# Fitting a helical minibinder to the ribonuclease P protein

A surface that mixes positive charge with exposed nonpolar groups sets a binder two tasks: to cover the hydrophobic side chains, and to leave the charged ones in contact with water or a suitable partner. The ribonuclease P protein component presents such a site, with lysines and arginines alongside tyrosines, valines and an isoleucine. All structures here are computer models, and every binding outcome is a prediction drawn from them.

Target sequence: MYELTKEQRLCKNHEYQLVYRRGKSYVNRRVVLYVLPRSPKQPTRIGFVTGKKIGCAVERNRCRRLMKEVYRLHQFELRDGFDLVLIGRSSLKYAGYKDAEHSILQLFRHARVLKKK

Starting binder, 73 residues: DDHYEIAKGLSSVEDKFAFYEEHKGELIGNLPGDQPDKAAKAFSFLKEEFKADNPEKYAQEIKALDALLELQQ

Predicted complex (target, then binder):
């Protein structure tokens, strides 16, 4: 089952603010990832963000959906116990799935949020 | 009332960094949504203060701030 549920999403502004304040940042060309460790017994949750400069509402929505789709297809590769925020950078606007996937997984590996094989 | 004016009034880079750490959650949240100009002004000022003082000590913060400021005009 690959559907993202509401329990897997950051919903409240103060949850995002805590992740930004206390979490570690990881950066590459297309995305920024913030990672806040939580209890390992809690499910990992994620928020998806784009800035207004990335483009118009349609372009911003596409970028959010692209990041969501990468996460949705890889969600079972992630360890439990994190609050995550993915922020799309302007170059994400021109990315296809493979480019977005590469960029996001690179940061997940650097942040050590992936399960070991 | 804005974070730039407060940060500018602090006398040391250490105080400016403590202010940054205290408020960055709110400021980052404002960049992609509400009040992006005020957050960007505060972050741009703080980034330059950290670079001028000790770019190696603040390297990770500067890298993150560069990426975050890209989200703004």

The binder engages mainly through helices 2 and 4. On helix 2, Lys24 lies against target Arg21, and Ile28 against target Tyr20 and Tyr34. Pro32, in the following loop, meets target Val49. On helix 4, Ala67 and Glu70 contact target Arg89, and Leu71 covers target Ile87. Glu70 also forms a salt bridge with that arginine and a hydrogen bond to target Ser90.

## Candidate 1: E26N

In short, E26N is predicted to weaken binding. Glu26, on binder helix 2, only grazes target Gln17, and the asparagine variant cannot be placed reliably. Losing a negative charge near a basic surface, or shortening the side chain, might matter, but the contacts do not settle the cause.

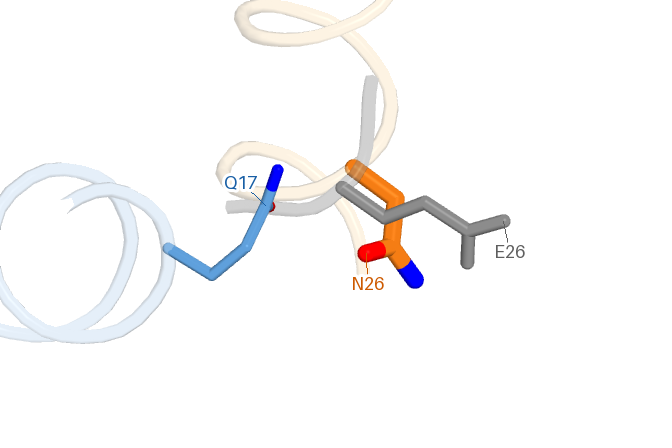
E26N, with the old side chain in gray, the new one in orange and target Gln17 in blue. The close-ups each come from a single predicted structure, whose polar contacts are dashed; some don't hold up in repeat predictions, and the text doesn't count them.

## Candidate 2: G33Q

Carrying G33Q, the modelled complex appears less stable than the running best. Binder Gly33 sits in a loop, just within reach of target Lys52, and the variant has no dependable docking position. Glycine permits backbone angles that other residues resist, so glutamine may distort the loop.

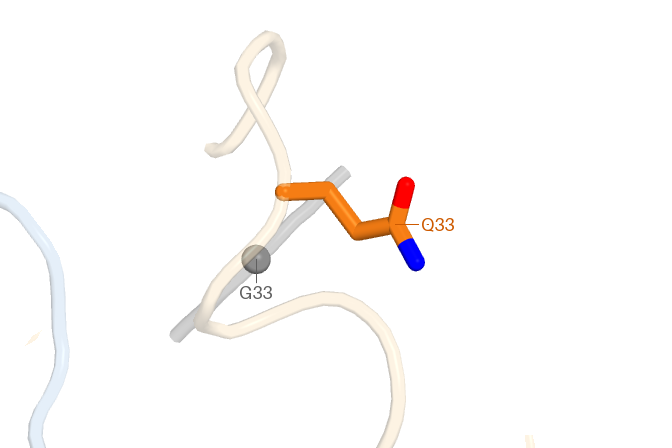
G33Q, with no target residue near enough to be drawn.

## Candidate 3: I28Y and A67V

With I28Y and A67V, predicted binding goes down. Binder Ile28 had fitted against target Tyr20 and Tyr34, and binder Ala67 against target Arg89; the new contacts are uncertain. Both substitutions add bulk where the proteins already meet, so crowding at either site is plausible.

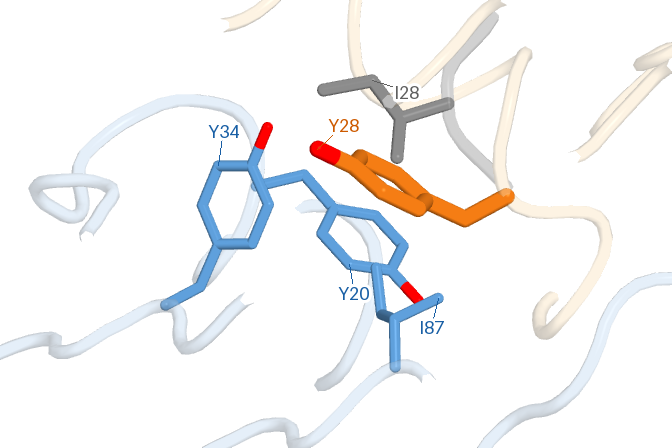
I28Y laid onto the earlier design's pose, with target Tyr20, Tyr34 and Ile87.

## Candidate 4: E26Q

In this binder, E26Q leaves predicted binding about the same. Glutamine brushes target Gln17 just as glutamate does. Because it removes the charge but keeps the length, the result for E26N more likely reflects asparagine's shorter reach or lower helix propensity. The starting design remains the running best.

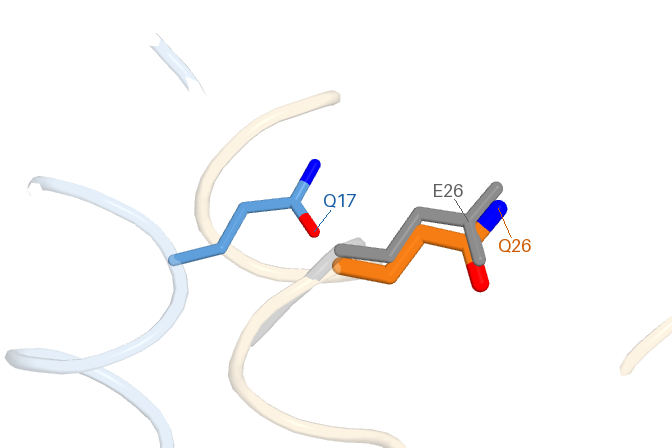
E26Q beside target Gln17.

## Candidate 5: A64S

For A64S, the prediction is worse binding. Ala64, on binder helix 4, lightly touches the target's strand residues Ser25, Val27 and Tyr34. The variant's placement is unresolved, but serine favors helices less than alanine and may suit this partly nonpolar patch poorly.

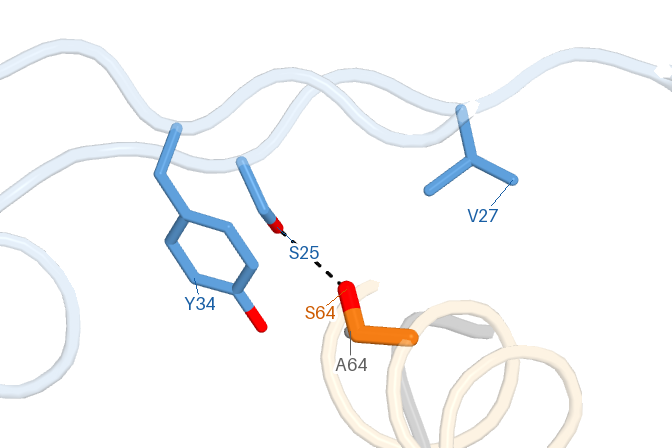
A64S with target Ser25, Val27 and Tyr34.

## Candidate 6: G25W and Q72W

Together, G25W and Q72W are predicted to weaken binding. Binder Gly25 lies close to target Gln17, Tyr20 and Arg21, while binder Gln72 skims target Lys53. No trustworthy arrangement emerges for the variant. An indole ring in place of glycine's hydrogen could push helix 2 off the target, although either tryptophan may contribute.

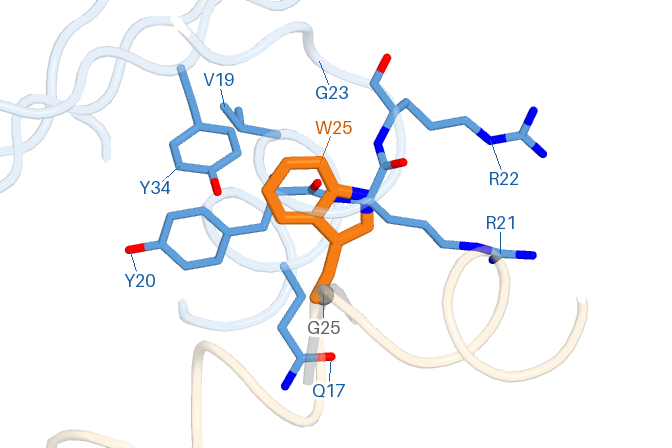
G25W laid onto the earlier design's pose, with target residues including Gln17, Tyr20 and Arg21.

## Candidate 7: G29M and A64T

With G29M and A64T, the computed complex appears more stable than the running best. On binder helix 2, Gly29 scarcely reached target Tyr20, whereas methionine lies across Asn13, Tyr16, Gln17 and Tyr20 of the target helix. On binder helix 4, Thr64 replaces alanine's glancing contacts with a hydrogen bond to target Ser25.

Flexible, nonpolar methionine can mold itself to aromatic rings, and threonine offers a hydroxyl together with a methyl group that serine lacks. Either could account for the gain, and both are carried forward.

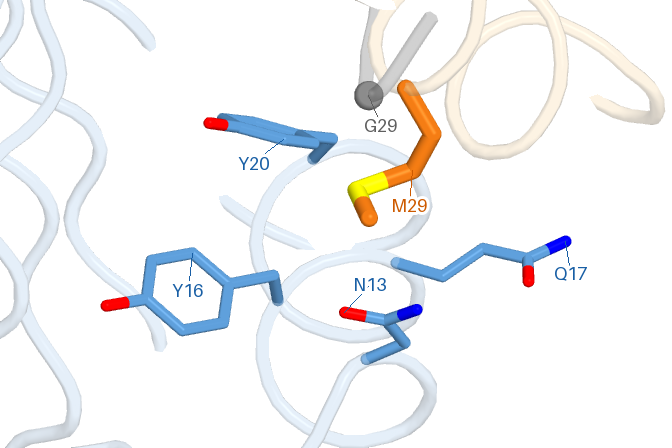
G29M with target Asn13, Tyr16, Gln17 and Tyr20.

## Candidate 8: M29P and T64A

On substituting M29P and T64A, predicted binding falls steeply. The pair removes both the methionine that covered the target helix and the hydroxyl that bonded to target Ser25, and the model finds no convincing fit. Proline, which lacks a backbone amide hydrogen, may also disrupt binder helix 2. These costs cannot be separated.

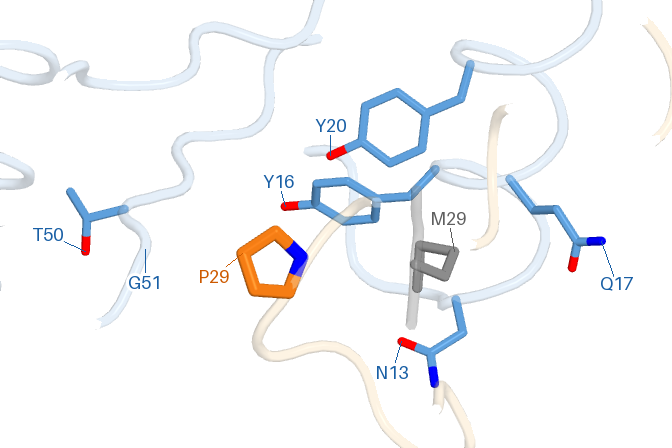
M29P laid onto the earlier design's pose, with target residues including Asn13, Tyr16, Gln17 and Tyr20.

## Candidate 9: K16M

K16M is not expected to alter binding appreciably. Neither side chain at this helix 2 position keeps a contact with the target. Elsewhere, binder Glu70 gains a hydrogen bond to the backbone of target Ser90, without evident benefit. The running best retains Lys16.

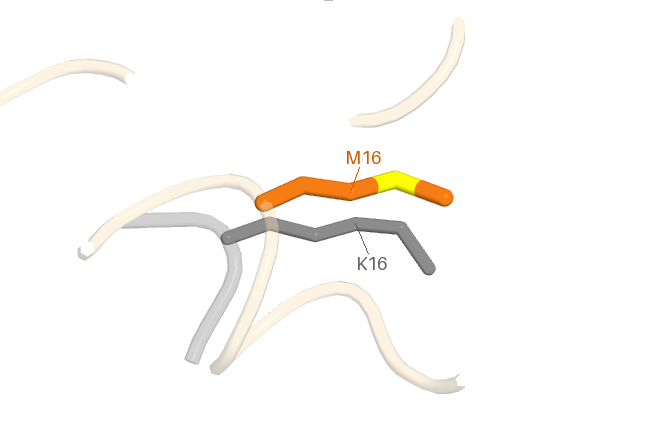
K16M, with no target residue within drawing range.

## Candidate 10: T64L and A67E

The computed verdict on T64L and A67E is far worse binding. Leucine cannot reproduce the hydrogen bond from binder Thr64 to target Ser25. Glutamate might seem a natural partner for target Arg89, but binder Ala67 already sits against that residue and may leave little spare room. With the variant's position in doubt, both explanations remain inferences.

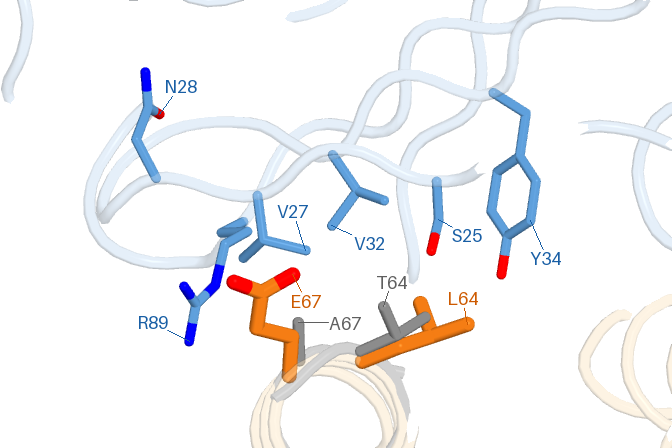
T64L and A67E laid onto the earlier design's pose, with target residues including Ser25, Val27, Tyr34 and Arg89.

## Candidate 11: M29L and L68P

In brief, M29L and L68P are expected to make binding much worse. Binder Leu68 had only marginal contact with target Tyr34 and Ile87, but proline here probably distorts helix 4. Branched leucine may also follow the target helix less closely than binder Met29 does. The modelled complex is too uncertain to distinguish these effects.

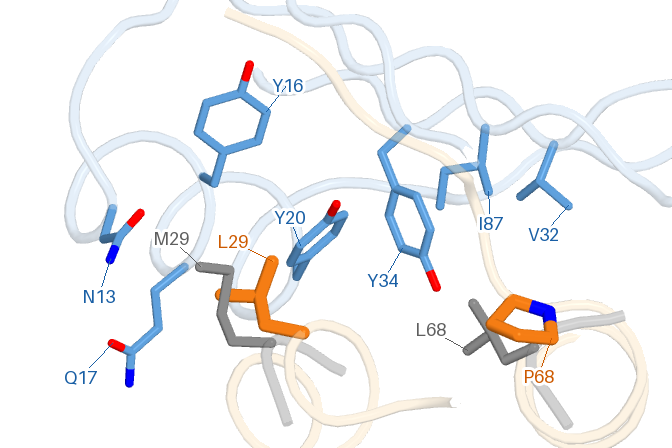
M29L and L68P laid onto the earlier design's pose, with target residues including Tyr16, Tyr20, Tyr34 and Ile87.

## Candidate 12: L68V and L71Y

Carrying L68V and L71Y, the complex is predicted to be less stable than the running best. Binder Leu71 had rested on target Gly51 and Ile87, with binder Leu68 at the fringe of target Tyr34 and Ile87. The new side chains cannot be located with confidence. One shrinks while the other grows, and this pair alone cannot show which is responsible.

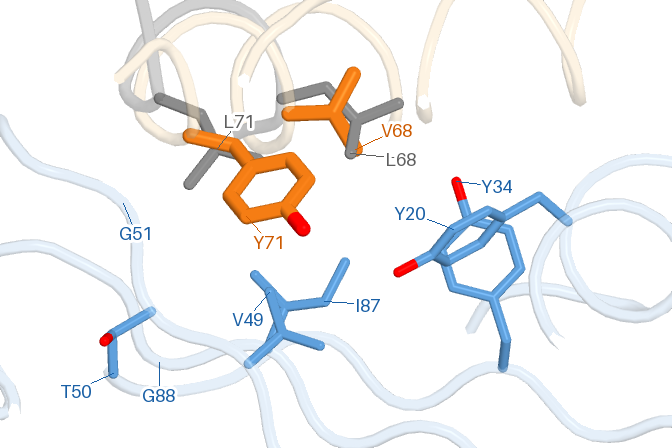
L68V and L71Y with target residues including Tyr34, Val49, Gly51 and Ile87.

## Candidate 13: K24Y and Q72Y

With K24Y and Q72Y, computed binding drops sharply. Binder Lys24 had lain against target Arg21, while binder Gln72 hardly met target Lys53. The variant adopts no well-defined binding mode. A rigid ring may fit poorly where lysine's flexible chain lay, though a cost at position 72 cannot be excluded.

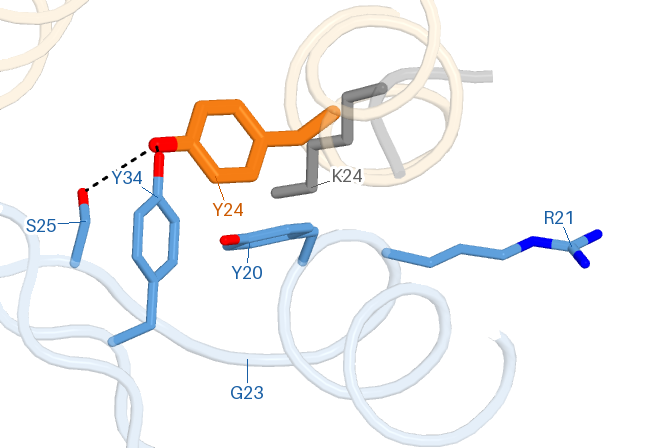
K24Y with target Tyr20, Arg21, Gly23, Ser25 and Tyr34.

## Candidate 14: K24N and I28V

In this binder, K24N and I28V reduce predicted binding. Asn24 gives up lysine's contact with target Arg21 and merely brushes target Tyr34, while Val28 still meets target Tyr20 and Tyr34. Binder Glu22 also loses a salt bridge to target Arg21, and binder Met29 loses contact with target Asn13. Shorter side chains may therefore alter the seating of helix 2 as a whole. Candidate 7 remains the running best.

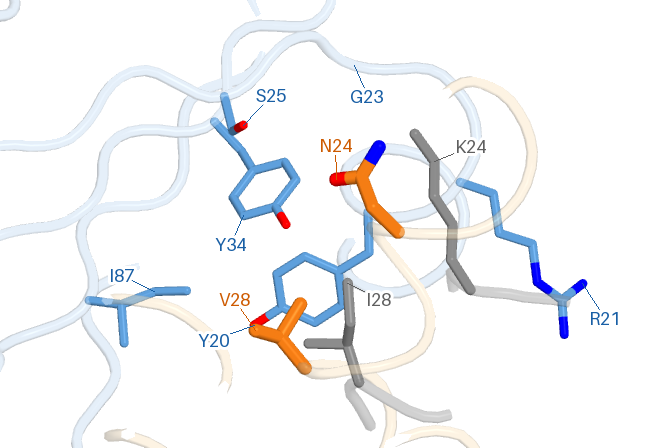
K24N and I28V with target residues including Tyr20, Arg21 and Tyr34.

## Candidate 15: K63I and Q73E

For K63I and Q73E, the prediction is better binding. Ile63, on binder helix 4, rests on target Val27 as lysine did, and the binder's terminal residue still only grazes target Lys53. Isoleucine may be a better nonpolar match for valine, and glutamate may feel the nearby positive charge, but the unchanged contacts do not decide between them. Both enter the running best.

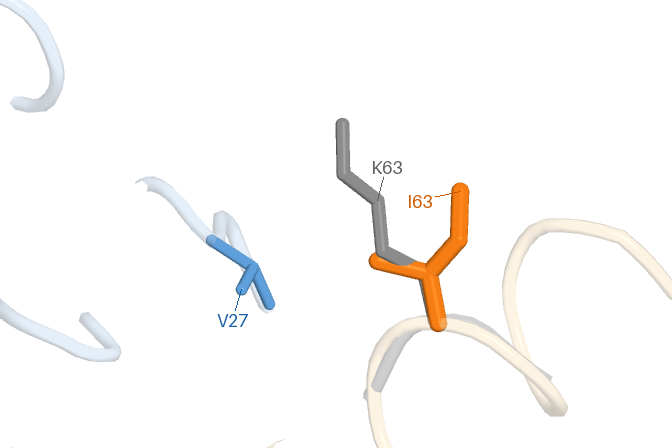
K63I beside target Val27.

## Candidate 16: L68V

On its own, L68V is predicted to strengthen binding greatly. Valine, like leucine, makes only slight contact with target Tyr34 and Ile87, so the local contacts do not explain the size of the gain. Binder Glu70, however, now lies against target Lys53, suggesting that the smaller side chain lets helix 4 settle differently.

Val68 is kept. The result also points to L71Y as the probable liability in candidate 12, although the surrounding sequence has since changed.

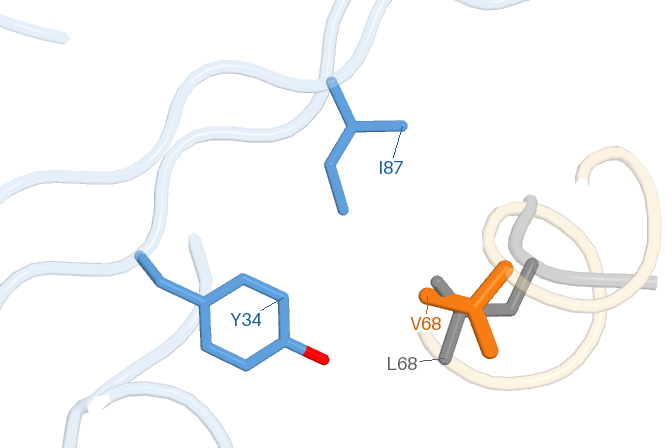
L68V with target Tyr34 and Ile87.

## Candidate 17: E73Q

With E73Q, the modelled complex appears more stable than the running best. Binder Glu73 had come to rest against target Lys53, whereas glutamine only skims target Lys52 and Lys53, so the contacts offer no clear reason. This reversion is kept. It suggests that K63I supplied the gain in candidate 15, with the caution that Val68 was then absent.

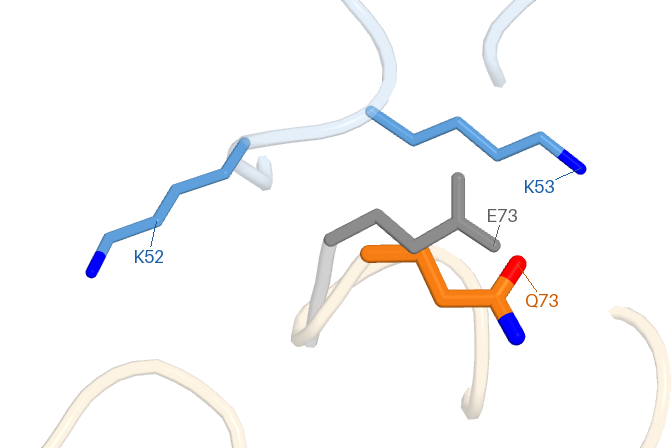
E73Q with target Lys52 and Lys53.

## Candidate 18: L71Q and Q73D

On substituting L71Q and Q73D, predicted binding goes down by a wide margin. Binder position 71 loses its hold on target Ile87, and neither new residue keeps a target contact. Binder Glu70 also stops packing against target Arg89, although binder Ile28 gains contact with target Tyr34. Loss of leucine's hydrophobic cover is a plausible cause, but the aspartate may share the blame.

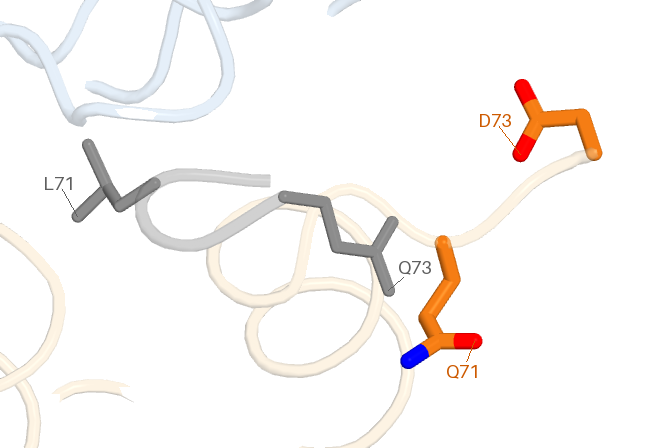
L71Q and Q73D, with the old binder laid onto the new pose and no target residue close enough to draw.

## Candidate 19: D34E

D34E makes essentially no difference to predicted binding. This binder loop residue keeps its charge and gains one methylene group, and neither form engages the target consistently. The running best retains Asp34.

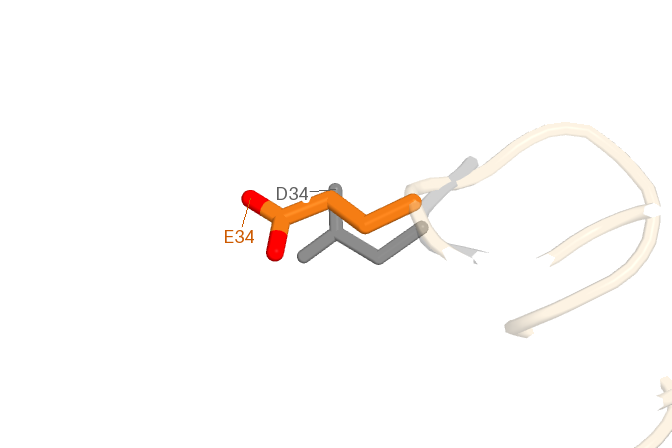
D34E, with no target residue near enough to appear.

## The resulting design

Candidate 17 is the best overall. It differs from the start by G29M, K63I, A64T and L68V, and is predicted to bind far better, through a confidently modelled interface.

Final sequence: DDHYEIAKGLSSVEDKFAFYEEHKGELIMNLPGDQPDKAAKAFSFLKEEFKADNPEKYAQEIITLDAVLELQQ

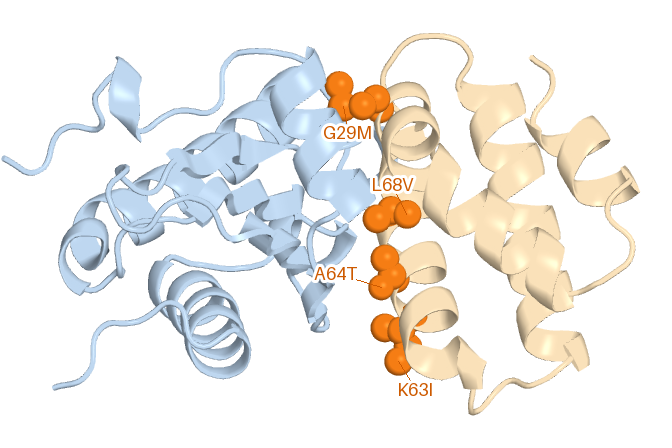
The final complex, with the target in pale blue, the binder in pale orange and side chains that differ from the start as orange spheres.

## What this target asks of a binder

On binder helix 2, the predictions favor a long, flexible nonpolar side chain at position 29, where methionine spans target Asn13, Tyr16, Gln17 and Tyr20. Beside it, aliphatic Ile28 meets target Tyr20, while Lys24 and the backbone of Glu22 engage target Arg21.

On binder helix 4, they favor polar Gln60 and Thr64 as hydrogen-bonding partners for target Ser25, and aliphatic residues for the target's strands: Ile63 against target Val27, compact Val68 against target Tyr34 in the final model, and Leu71 against target Ile87. Small Ala67 and acidic Glu70 share target Arg89, with the glutamate supplying the salt bridge and also reaching target Lys53 and the backbone of target Ser90.

The predictions disfavor proline in either helix, glutamine in place of loop Gly33, asparagine at 26 and serine at 64. Added bulk at binder positions 25, 28 and 67, and tyrosine or a polar amide at 24 or 71, also accompany weaker predicted binding, though this evidence, like that for proline, comes from paired substitutions. Although the site is basic, extra negative charge brings no dependable benefit; the models favor side chains sized to fit its nonpolar patches, supported by well-placed polar contacts.